The target was a bacterial thioredoxin-like fold domain-containing protein.

Target sequence: MEIKILGTGCSNCKKLEANTKEAVKELNVDAQIIKVEDIRDIMKYGVMRTPAIVINEKVKMFGKVCTVDEIKKYISDEK

Starting antibody Fv, with the heavy chain (HC) and light chain (LC) each numbered sequentially: VH: EVQLVESGGGLVQPGGSLRLSCAASEFTISDYIMSWVRQAPGKGLEWVSVIGTKGNTEYADSVKGRFTISRDSSKNTLYLQMNSLRAEDTAVYYCARVGLYFYFDYWGQGTLVTVSS VL: DIQMTQPPSPLFASVGDRVTITCRASQSVGEGVAWYQQKPGKAPKLLIYKADSLQSGVPSRFSGSGSETEFTLTISSLQPDDFATYYCQQSWLGKTTFGQGTKVEIK

In silico complex, binder last:
């Protein structure tokens, strides 16, 4: 499972990354967390805001710092 | 130089419809996130709608269900279909391109929509 | 649903003044703030993006600062061309929202 965090390295992007790491730990899933920080690469996903979370190439949310529980739901939906 | 030219504004009665157009030049419209922003007379800026590069859309709550953003890549033109117009929709409507870092880097000069009996 | 709050208009100033316009977000937006200048009858023009980055073609007397919830636009020495209305905008979280605008008028 690949989880991508899209963002230009802002504080909200770091918060989303931290919450994603905690969600993966709590679910004990085998997931690789990848940061996508180049704005041109971010725009290729078609998101209209950052930060964003992409799981298995599907955009799950953008423009919000998701809670750990919300991220756990997104991960579980991809099983 | 990038240019955005809006058209289609005018006087319309409440409950009526208008379609706004925004012709883009010097860039391919489907490669960019595009937006409509409006400004009521003497008031501030209000975001209206956005269309992403994959055709996904979002709307302000005040226009959701009444307005539809779209584009035609063959004409390099953005549209705003406005239905069930209300007096509070009276504004100058700007077409805007979303640039790097998700800010509006180019704006048209606007087209006036007046909704009045 | 992020509120962007600017100080009440107008802000009176003289040519040569250092002018600072503030903008407060109702929740953290990181560096996700842009500043626009608008003159009567004209479209807005982007000045500052990502809180502190100067847009190409904008005079260096304009600068931006801040992060999270508190942001400022500074004009180091006000010129006659700078009498206008200034808007902040959050662009990184949720739906885009603008501040209500701050009009800079001649003292």
């Amino acid at each position: 499972m690949e989880i991508k965090i899209l963002g230009t390295g802002c504080s909200n992007c770091k918060k989303l990354e931290a919450n994603t790491k905690e969600a993966v730990k709590e679910l004990n899933v085998d997931a690789q967390i990848i940061k996508v920080e180049d704005i041109r690469d971010i725009m290729k996903y078609g998101v209209m805001r950052t930060p964003a979370i992409v799981i298995n190439e599907k955009v799950k949310m953008f423009g919000k710092v998701c809670t750990v529980d919300e991220i756990k739901k997104y991960i579980s939906d991809e099983k | 130089e990038v240019q955005l030219v809006e058209s289609g504004g005018g006087l319309v009665q409440p409950g009526g419809s208008l379609r706004l157009s925004c012709a883009a030049s010097e860039f391919t419209i489907s490669d960019y996130i595009m937006s409509w922003v409006r400004q009521a007379p003497g008031k501030g800026l209000e975001w209206v709608s956005v269309i992403g590069t994959k055709g996904n859309t979002e709307y302000a709550d005040s226009v959701k269900g009444r307005f539809t953003i779209s584009r035609d890549s063959s004409k390099n033109t953005l549209y705003l279909q406005m239905n069930s117009l209300r007096a509070e929709d009276t504004a100058v409507y700007y077409c805007a391109r979303v640039g790097l870092y998700f800010y509006f880097d180019y704006w048209g000069q606007g087209t006036l929509v007046t909704v009045s009996s | 649903d992020i509120q962007m709050t600017q100080p009440p208009s107008p802000l009176f100033a003289s040519v040569g003044d250092r002018v600072t316009i503030t903008c407060r977000a109702s929740q953290s937006v990181g560096e996700g703030v842009a500043w626009y200048q608008q003159k009567p009858g004209k479209a807005p023009k982007l000045l500052i993006y990502k809180a502190d980055s100067l847009q190409s073609g904008v005079p260096s007397r304009f600068s931006g600062s801040g992060s999270e919830t508190e942001f400022t636009l500074t004009i180091s020495s006000l010129q006659p061309d700078d009498f206008a209305t200034y808007y902040c905008q959050q662009s990184w979280l949720g739906k885009t929202t603008f501040g209500q605008g701050t009009k800079v008028e001649i003292k």

All structures and outcomes described here were predicted by computation, not measured in experiments.

The first mutant carried HC E58W in CDR-H2, where Glu58 lay against target Met48 and Phe62. It ranked worse than the starting design, which served as the reference. No reliable binding pose emerged, perhaps because the rigid indole was too bulky for this spot.

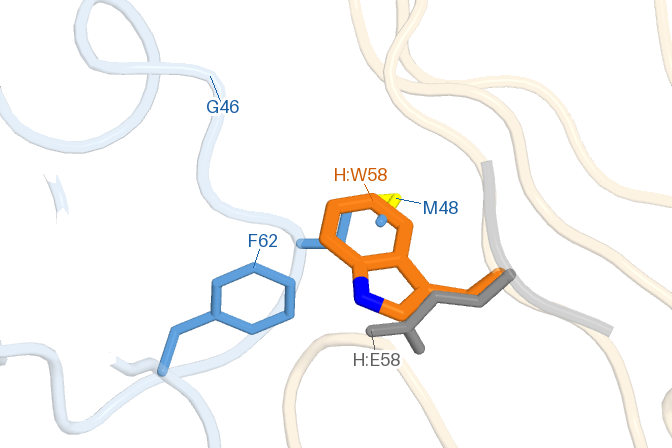
HC E58W overlaid on the reference pose near target Met48 and Phe62, with the old side chain gray, the new one orange and the target blue. The close-ups each come from a single predicted structure, whose polar contacts are dashed; only those that persist from model to model count as bonds in the text.

LC G94A added a methyl group in CDR-L3, where the backbone of Gly94 hydrogen-bonded to target Arg49 and to the backbone of Gly63. The mutant was inferior by the score and could not be placed confidently on the target. The methyl may have disturbed those bonds in this loop setting.

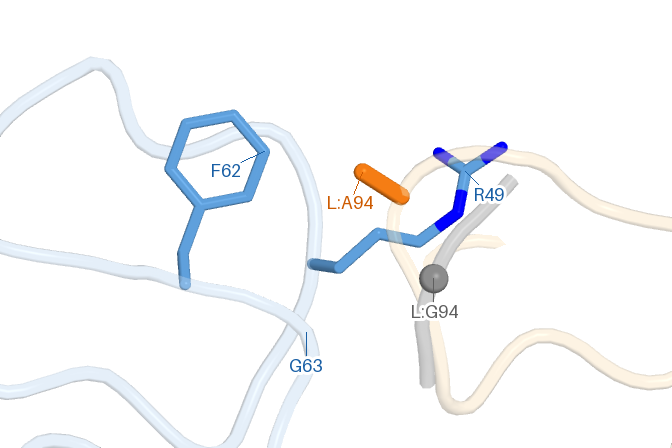
LC G94A overlaid on the reference pose near target Arg49, Phe62 and Gly63.

Next door, LC Leu93 rested on target Gly63 and Lys64. The mutation L93F ranked worse and left the binding mode uncertain. A flat ring may have fitted this loop surface less well than branched leucine.

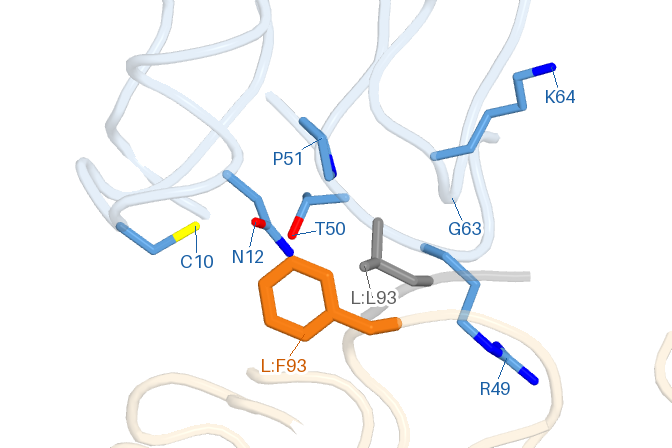
LC L93F with target residues including Gly63 and Lys64.

HC F102V shortened a CDR-H3 side chain that reached target Ile39, Met43, Val47, Met48 and Thr50. This mutant was inferior by the score, with no dependable pose. Valine was probably too small to cover that largely hydrophobic patch.

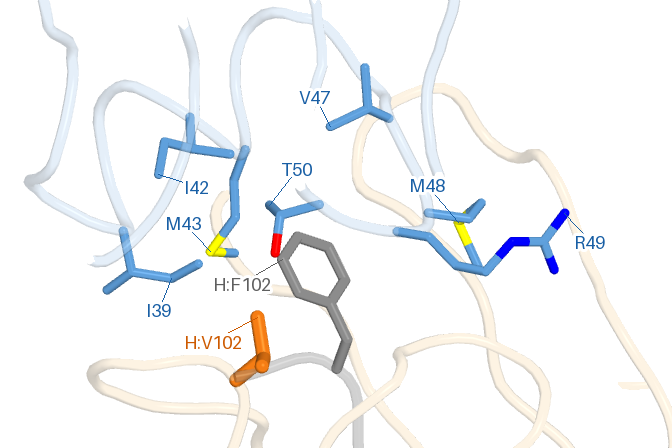
HC F102V with target residues including Ile39, Met43, Val47 and Met48.

In CDR-H2, HC Asn56 only grazed target Gly46 and Met48. Its mutation N56S ranked worse, and the complex became uncertain. Such faint contacts did not explain the loss.

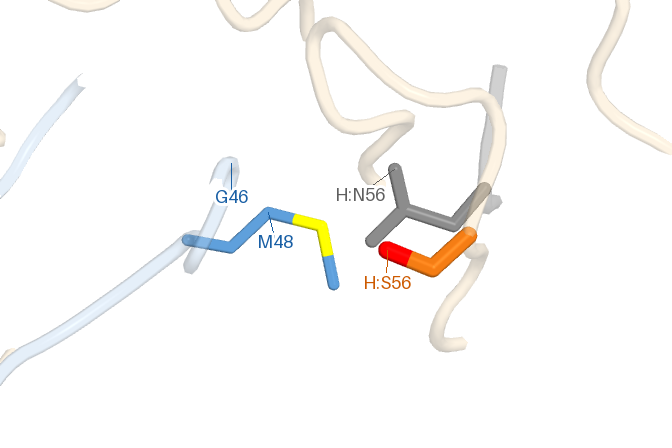
HC N56S near target Gly46 and Met48.

HC Y103F removed the hydroxyl from a CDR-H3 residue that had no consistent contact with the target. The mutant was far superior by the score and became the reference. Phe103 made no steady contact either, and HC Leu100 and Phe102 both lost their packing on target Ile39, although HC Glu58 now formed a salt bridge with target Arg49. The benefit was presumably indirect, perhaps through the seating of CDR-H3.

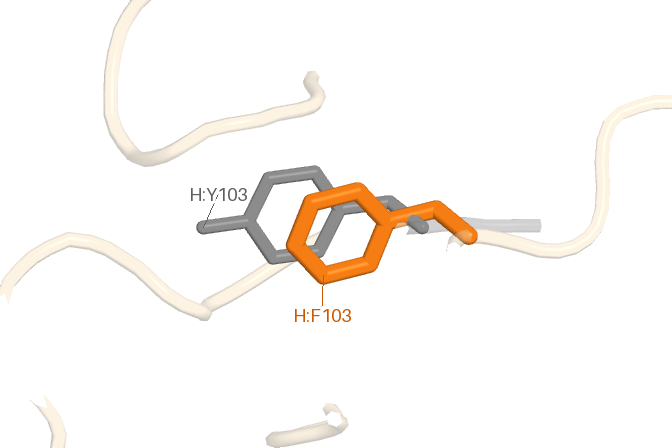
HC Y103F, with no target residue near enough to be shown.

The next mutant combined HC T53Y+E58W with LC S28T. HC Thr53 had brushed target Gly46, HC Glu58 had engaged Met48 and Arg49, and the backbone of LC Ser28 in CDR-L1 had hydrogen-bonded to Asn12. It ranked far worse and gave no credible pose. E58W, unfavorable alone earlier and unable to keep the salt bridge, was a likely contributor, but the three effects could not be separated.

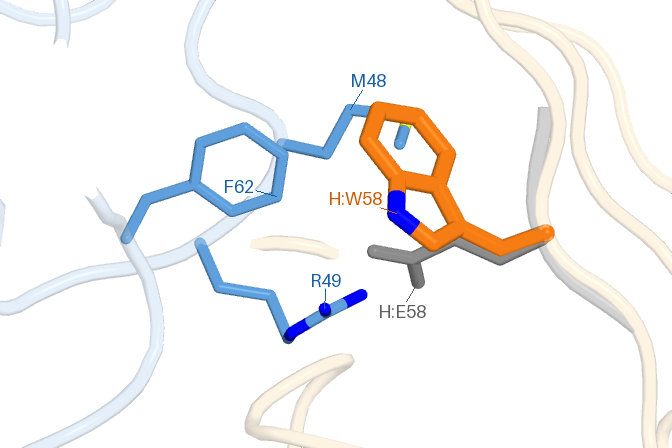
HC E58W overlaid on the reference pose near target Met48, Arg49 and Phe62.

LC T96V exchanged a hydroxyl for a methyl at a CDR-L3 position with no lasting target contact. The result was inferior by the score. Val96 also stayed clear of the target, so the contacts offered no explanation.

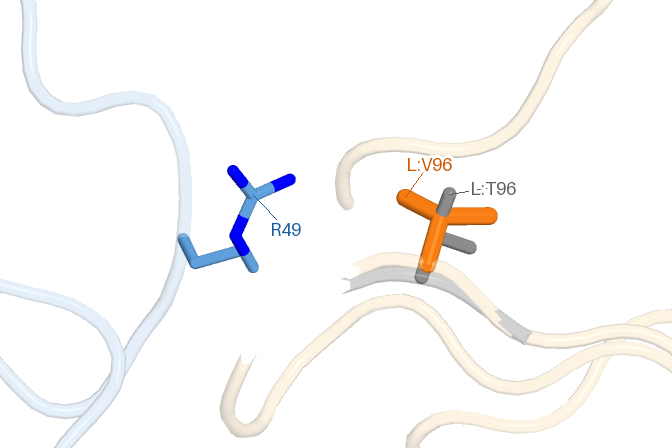
LC T96V near target Arg49.

HC N56F put an aromatic ring in place of Asn56, which in this reference lightly touched target Met48 and Phe62. The mutant ranked far worse, and its placement was unreliable. The surrounding loops may have been unable to accommodate the ring as they then stood.

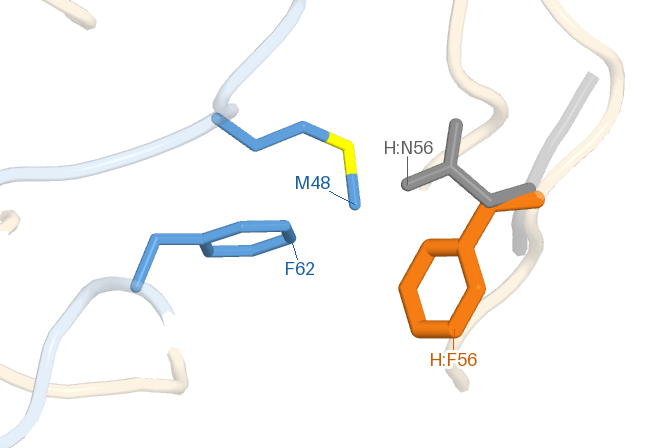
HC N56F overlaid on the reference pose near target Met48 and Phe62.

HC I33V+E58D+F102N shortened three side chains that all lay on target Met48. Ile33 belonged to CDR-H1, Glu58 also paired with target Arg49, and Phe102 extended over Met43, Val47, Arg49 and Thr50. By the score this mutant was far inferior, and it had no convincing pose. Thinner hydrophobic cover around Met48 was a plausible cause, though no single mutation could be blamed.

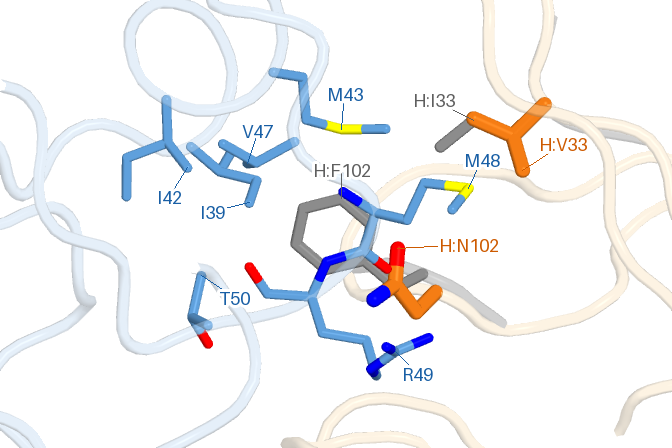
HC F102N and I33V overlaid on the reference pose near target residues including Met43, Val47 and Met48.

Another mutant joined HC N56F+V98E to LC G94D. HC Asn56 had skimmed target Met48 and Phe62, HC Val98 in CDR-H3 had lacked steady contact, and LC Gly94 had made backbone bonds to Arg49 and Gly63. The combination ranked better and became the reference.

HC Phe56 now packed against target Gly46, Met48, Val59 and Phe62, while HC Glu98 just reached Met48. LC Asp94 kept the bond to Gly63 but not that to Arg49. Elsewhere, HC Lys54 gained a hydrogen bond to the backbone of target Lys44 and packing on Tyr45, and HC Phe102 regained Ile39. The two new carboxylates may have suited the positive charge around target Arg49, although neither showed a salt bridge. Since N56F alone had ranked far worse, the gain belonged to the combination, not to any one mutation.

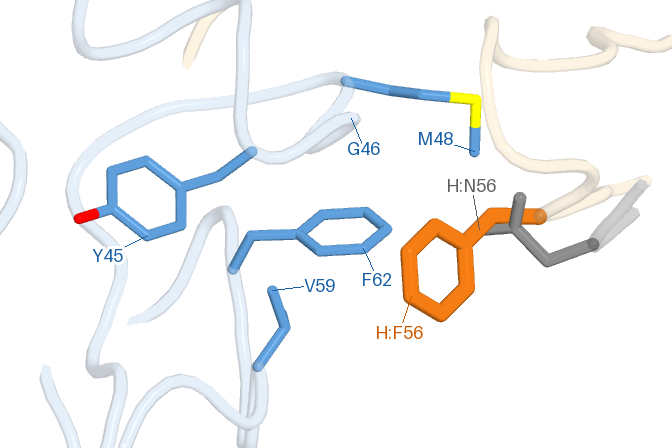
HC N56F with target Tyr45, Gly46, Met48, Val59 and Phe62.

LC T96V was then tested on this reference, in which Thr96 still had no steady target contact. The mutant ranked about the same and was not kept. Valine again added no contact, and its earlier penalty seemed to depend on the background.

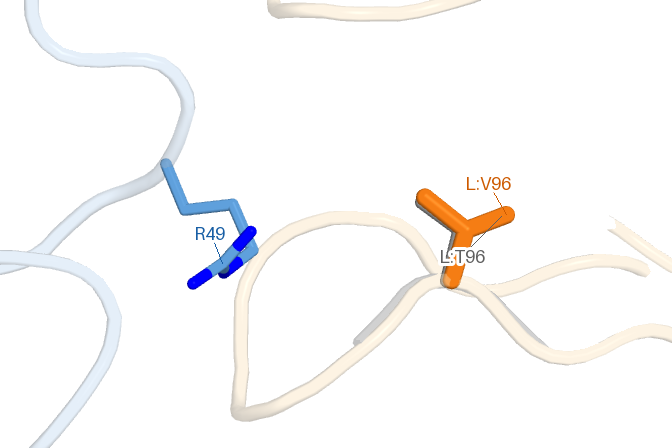
LC T96V beside target Arg49.

HC F56K replaced the ring lying on target Gly46, Met48, Val59 and Phe62 with a flexible, charged chain. The score was essentially unchanged, and the reference stood. Lys56 retained Met48 and Phe62, probably through its methylene groups, while HC Lys54 lost its bond to target Lys44. An aromatic ring thus appeared dispensable here.

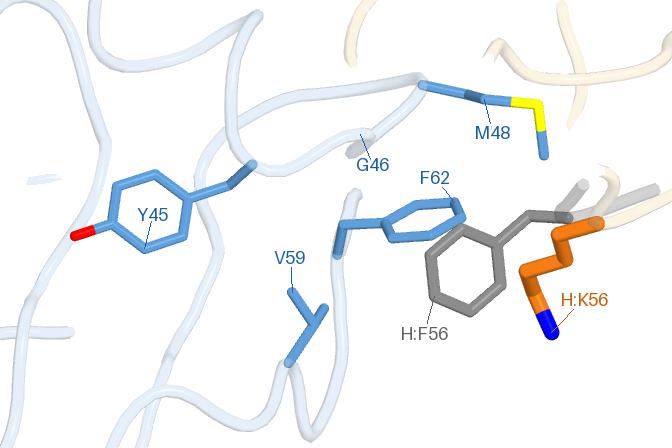
HC F56K with target residues including Met48, Val59 and Phe62.

HC G52P introduced proline into CDR-H2 at a glycine that made only marginal contact with target Met48. It ranked worse. Pro52 did pack on Met48, but HC Phe56 lost target Gly46, Met48 and Val59. The constrained backbone probably reshaped the loop, costing more than the new contact supplied.

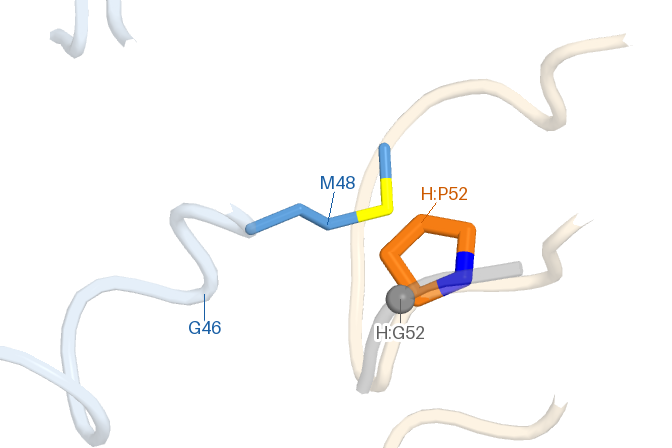
HC G52P near target Gly46 and Met48.

In the same loop, HC Thr57 lay just within reach of target Met48. The mutant T57I was superior by the score and became the reference. Ile57 touched Met48 just as lightly, so direct contacts did not account for the gain.

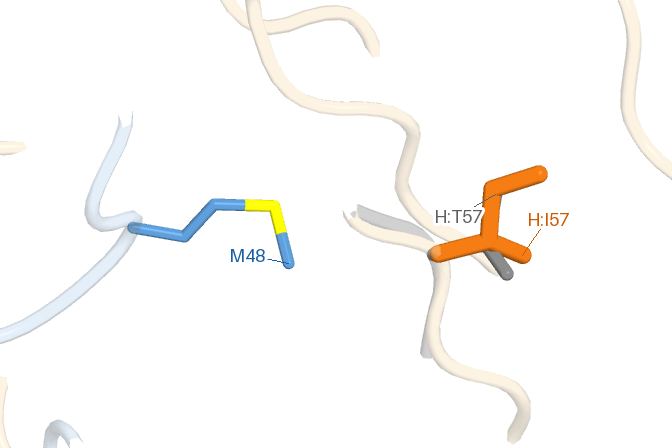
HC T57I near target Met48.

HC Y101Q substituted an amide for a CDR-H3 ring that packed against target Thr8 and Ile39. It ranked far worse, with no trustworthy pose. Glutamine probably could not replace the broad, flat packing surface of tyrosine.

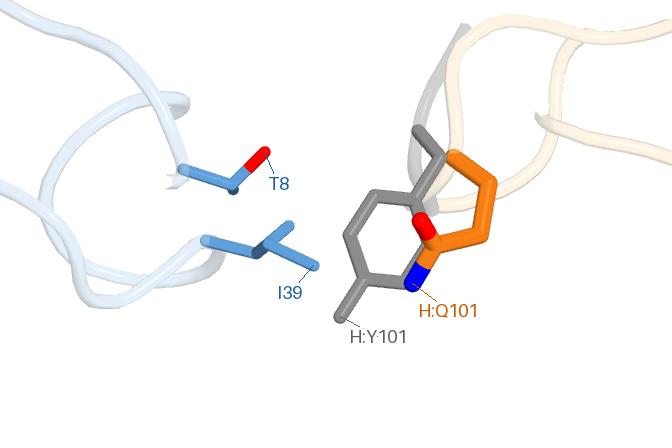
HC Y101Q near target Thr8 and Ile39.

The best design overall therefore carried HC N56F+T57I+V98E+Y103F and LC G94D. It ranked far better than the starting design, and its interface was predicted with confidence, with the backbone of LC Asp94 bonded to both target Arg49 and Gly63.

Final sequence: VH: EVQLVESGGGLVQPGGSLRLSCAASEFTISDYIMSWVRQAPGKGLEWVSVIGTKGFIEYADSVKGRFTISRDSSKNTLYLQMNSLRAEDTAVYYCAREGLYFFFDYWGQGTLVTVSS VL: DIQMTQPPSPLFASVGDRVTITCRASQSVGEGVAWYQQKPGKAPKLLIYKADSLQSGVPSRFSGSGSETEFTLTISSLQPDDFATYYCQQSWLDKTTFGQGTKVEIK

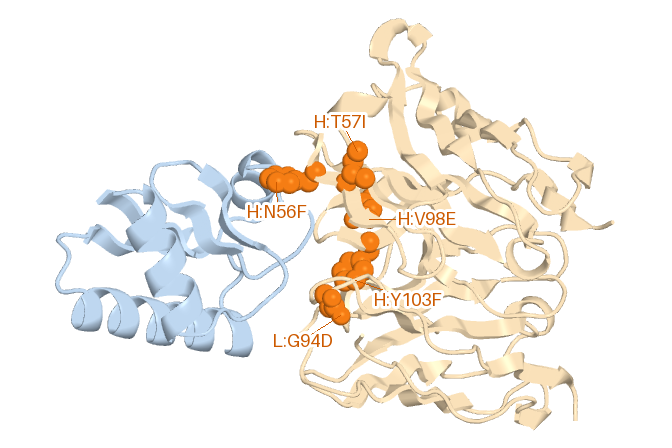
The final complex, with the target pale blue, the binder pale orange and the mutated side chains as orange spheres.

For this target, the predictions favored enclosing Met48 with HC Ile33, Val50, Phe56, Glu58 and Phe102. They favored large aromatic side chains at HC 101, against target Thr8 and Ile39, and at HC 102, across the patch formed by Ile39, Met43 and Val47. Glutamate at HC 58 supplied both packing and a charge partner for target Arg49. HC 56 accepted phenylalanine or lysine against target Met48 and Phe62, but these fared well only alongside HC Glu98 and LC Asp94. Phenylalanine at HC 103 and isoleucine at HC 57 were preferred despite little or no direct contact.

On the light chain, the favored design kept Leu93 against target Gly63, Trp92 against Cys10, and backbone hydrogen bonds from positions 92 and 94 to target Thr50, Arg49 and Gly63. Hydrogen bonds from LC Ser28 to target Asn12, LC Glu68 to Ser11 and HC Lys54 to Lys44 completed the rim. The predictions disfavored smaller side chains at HC 101 or 102, bulky rings at HC 58 or LC 93, proline at HC 52, and, as lone changes, alanine at LC 94 and serine or phenylalanine at HC 56.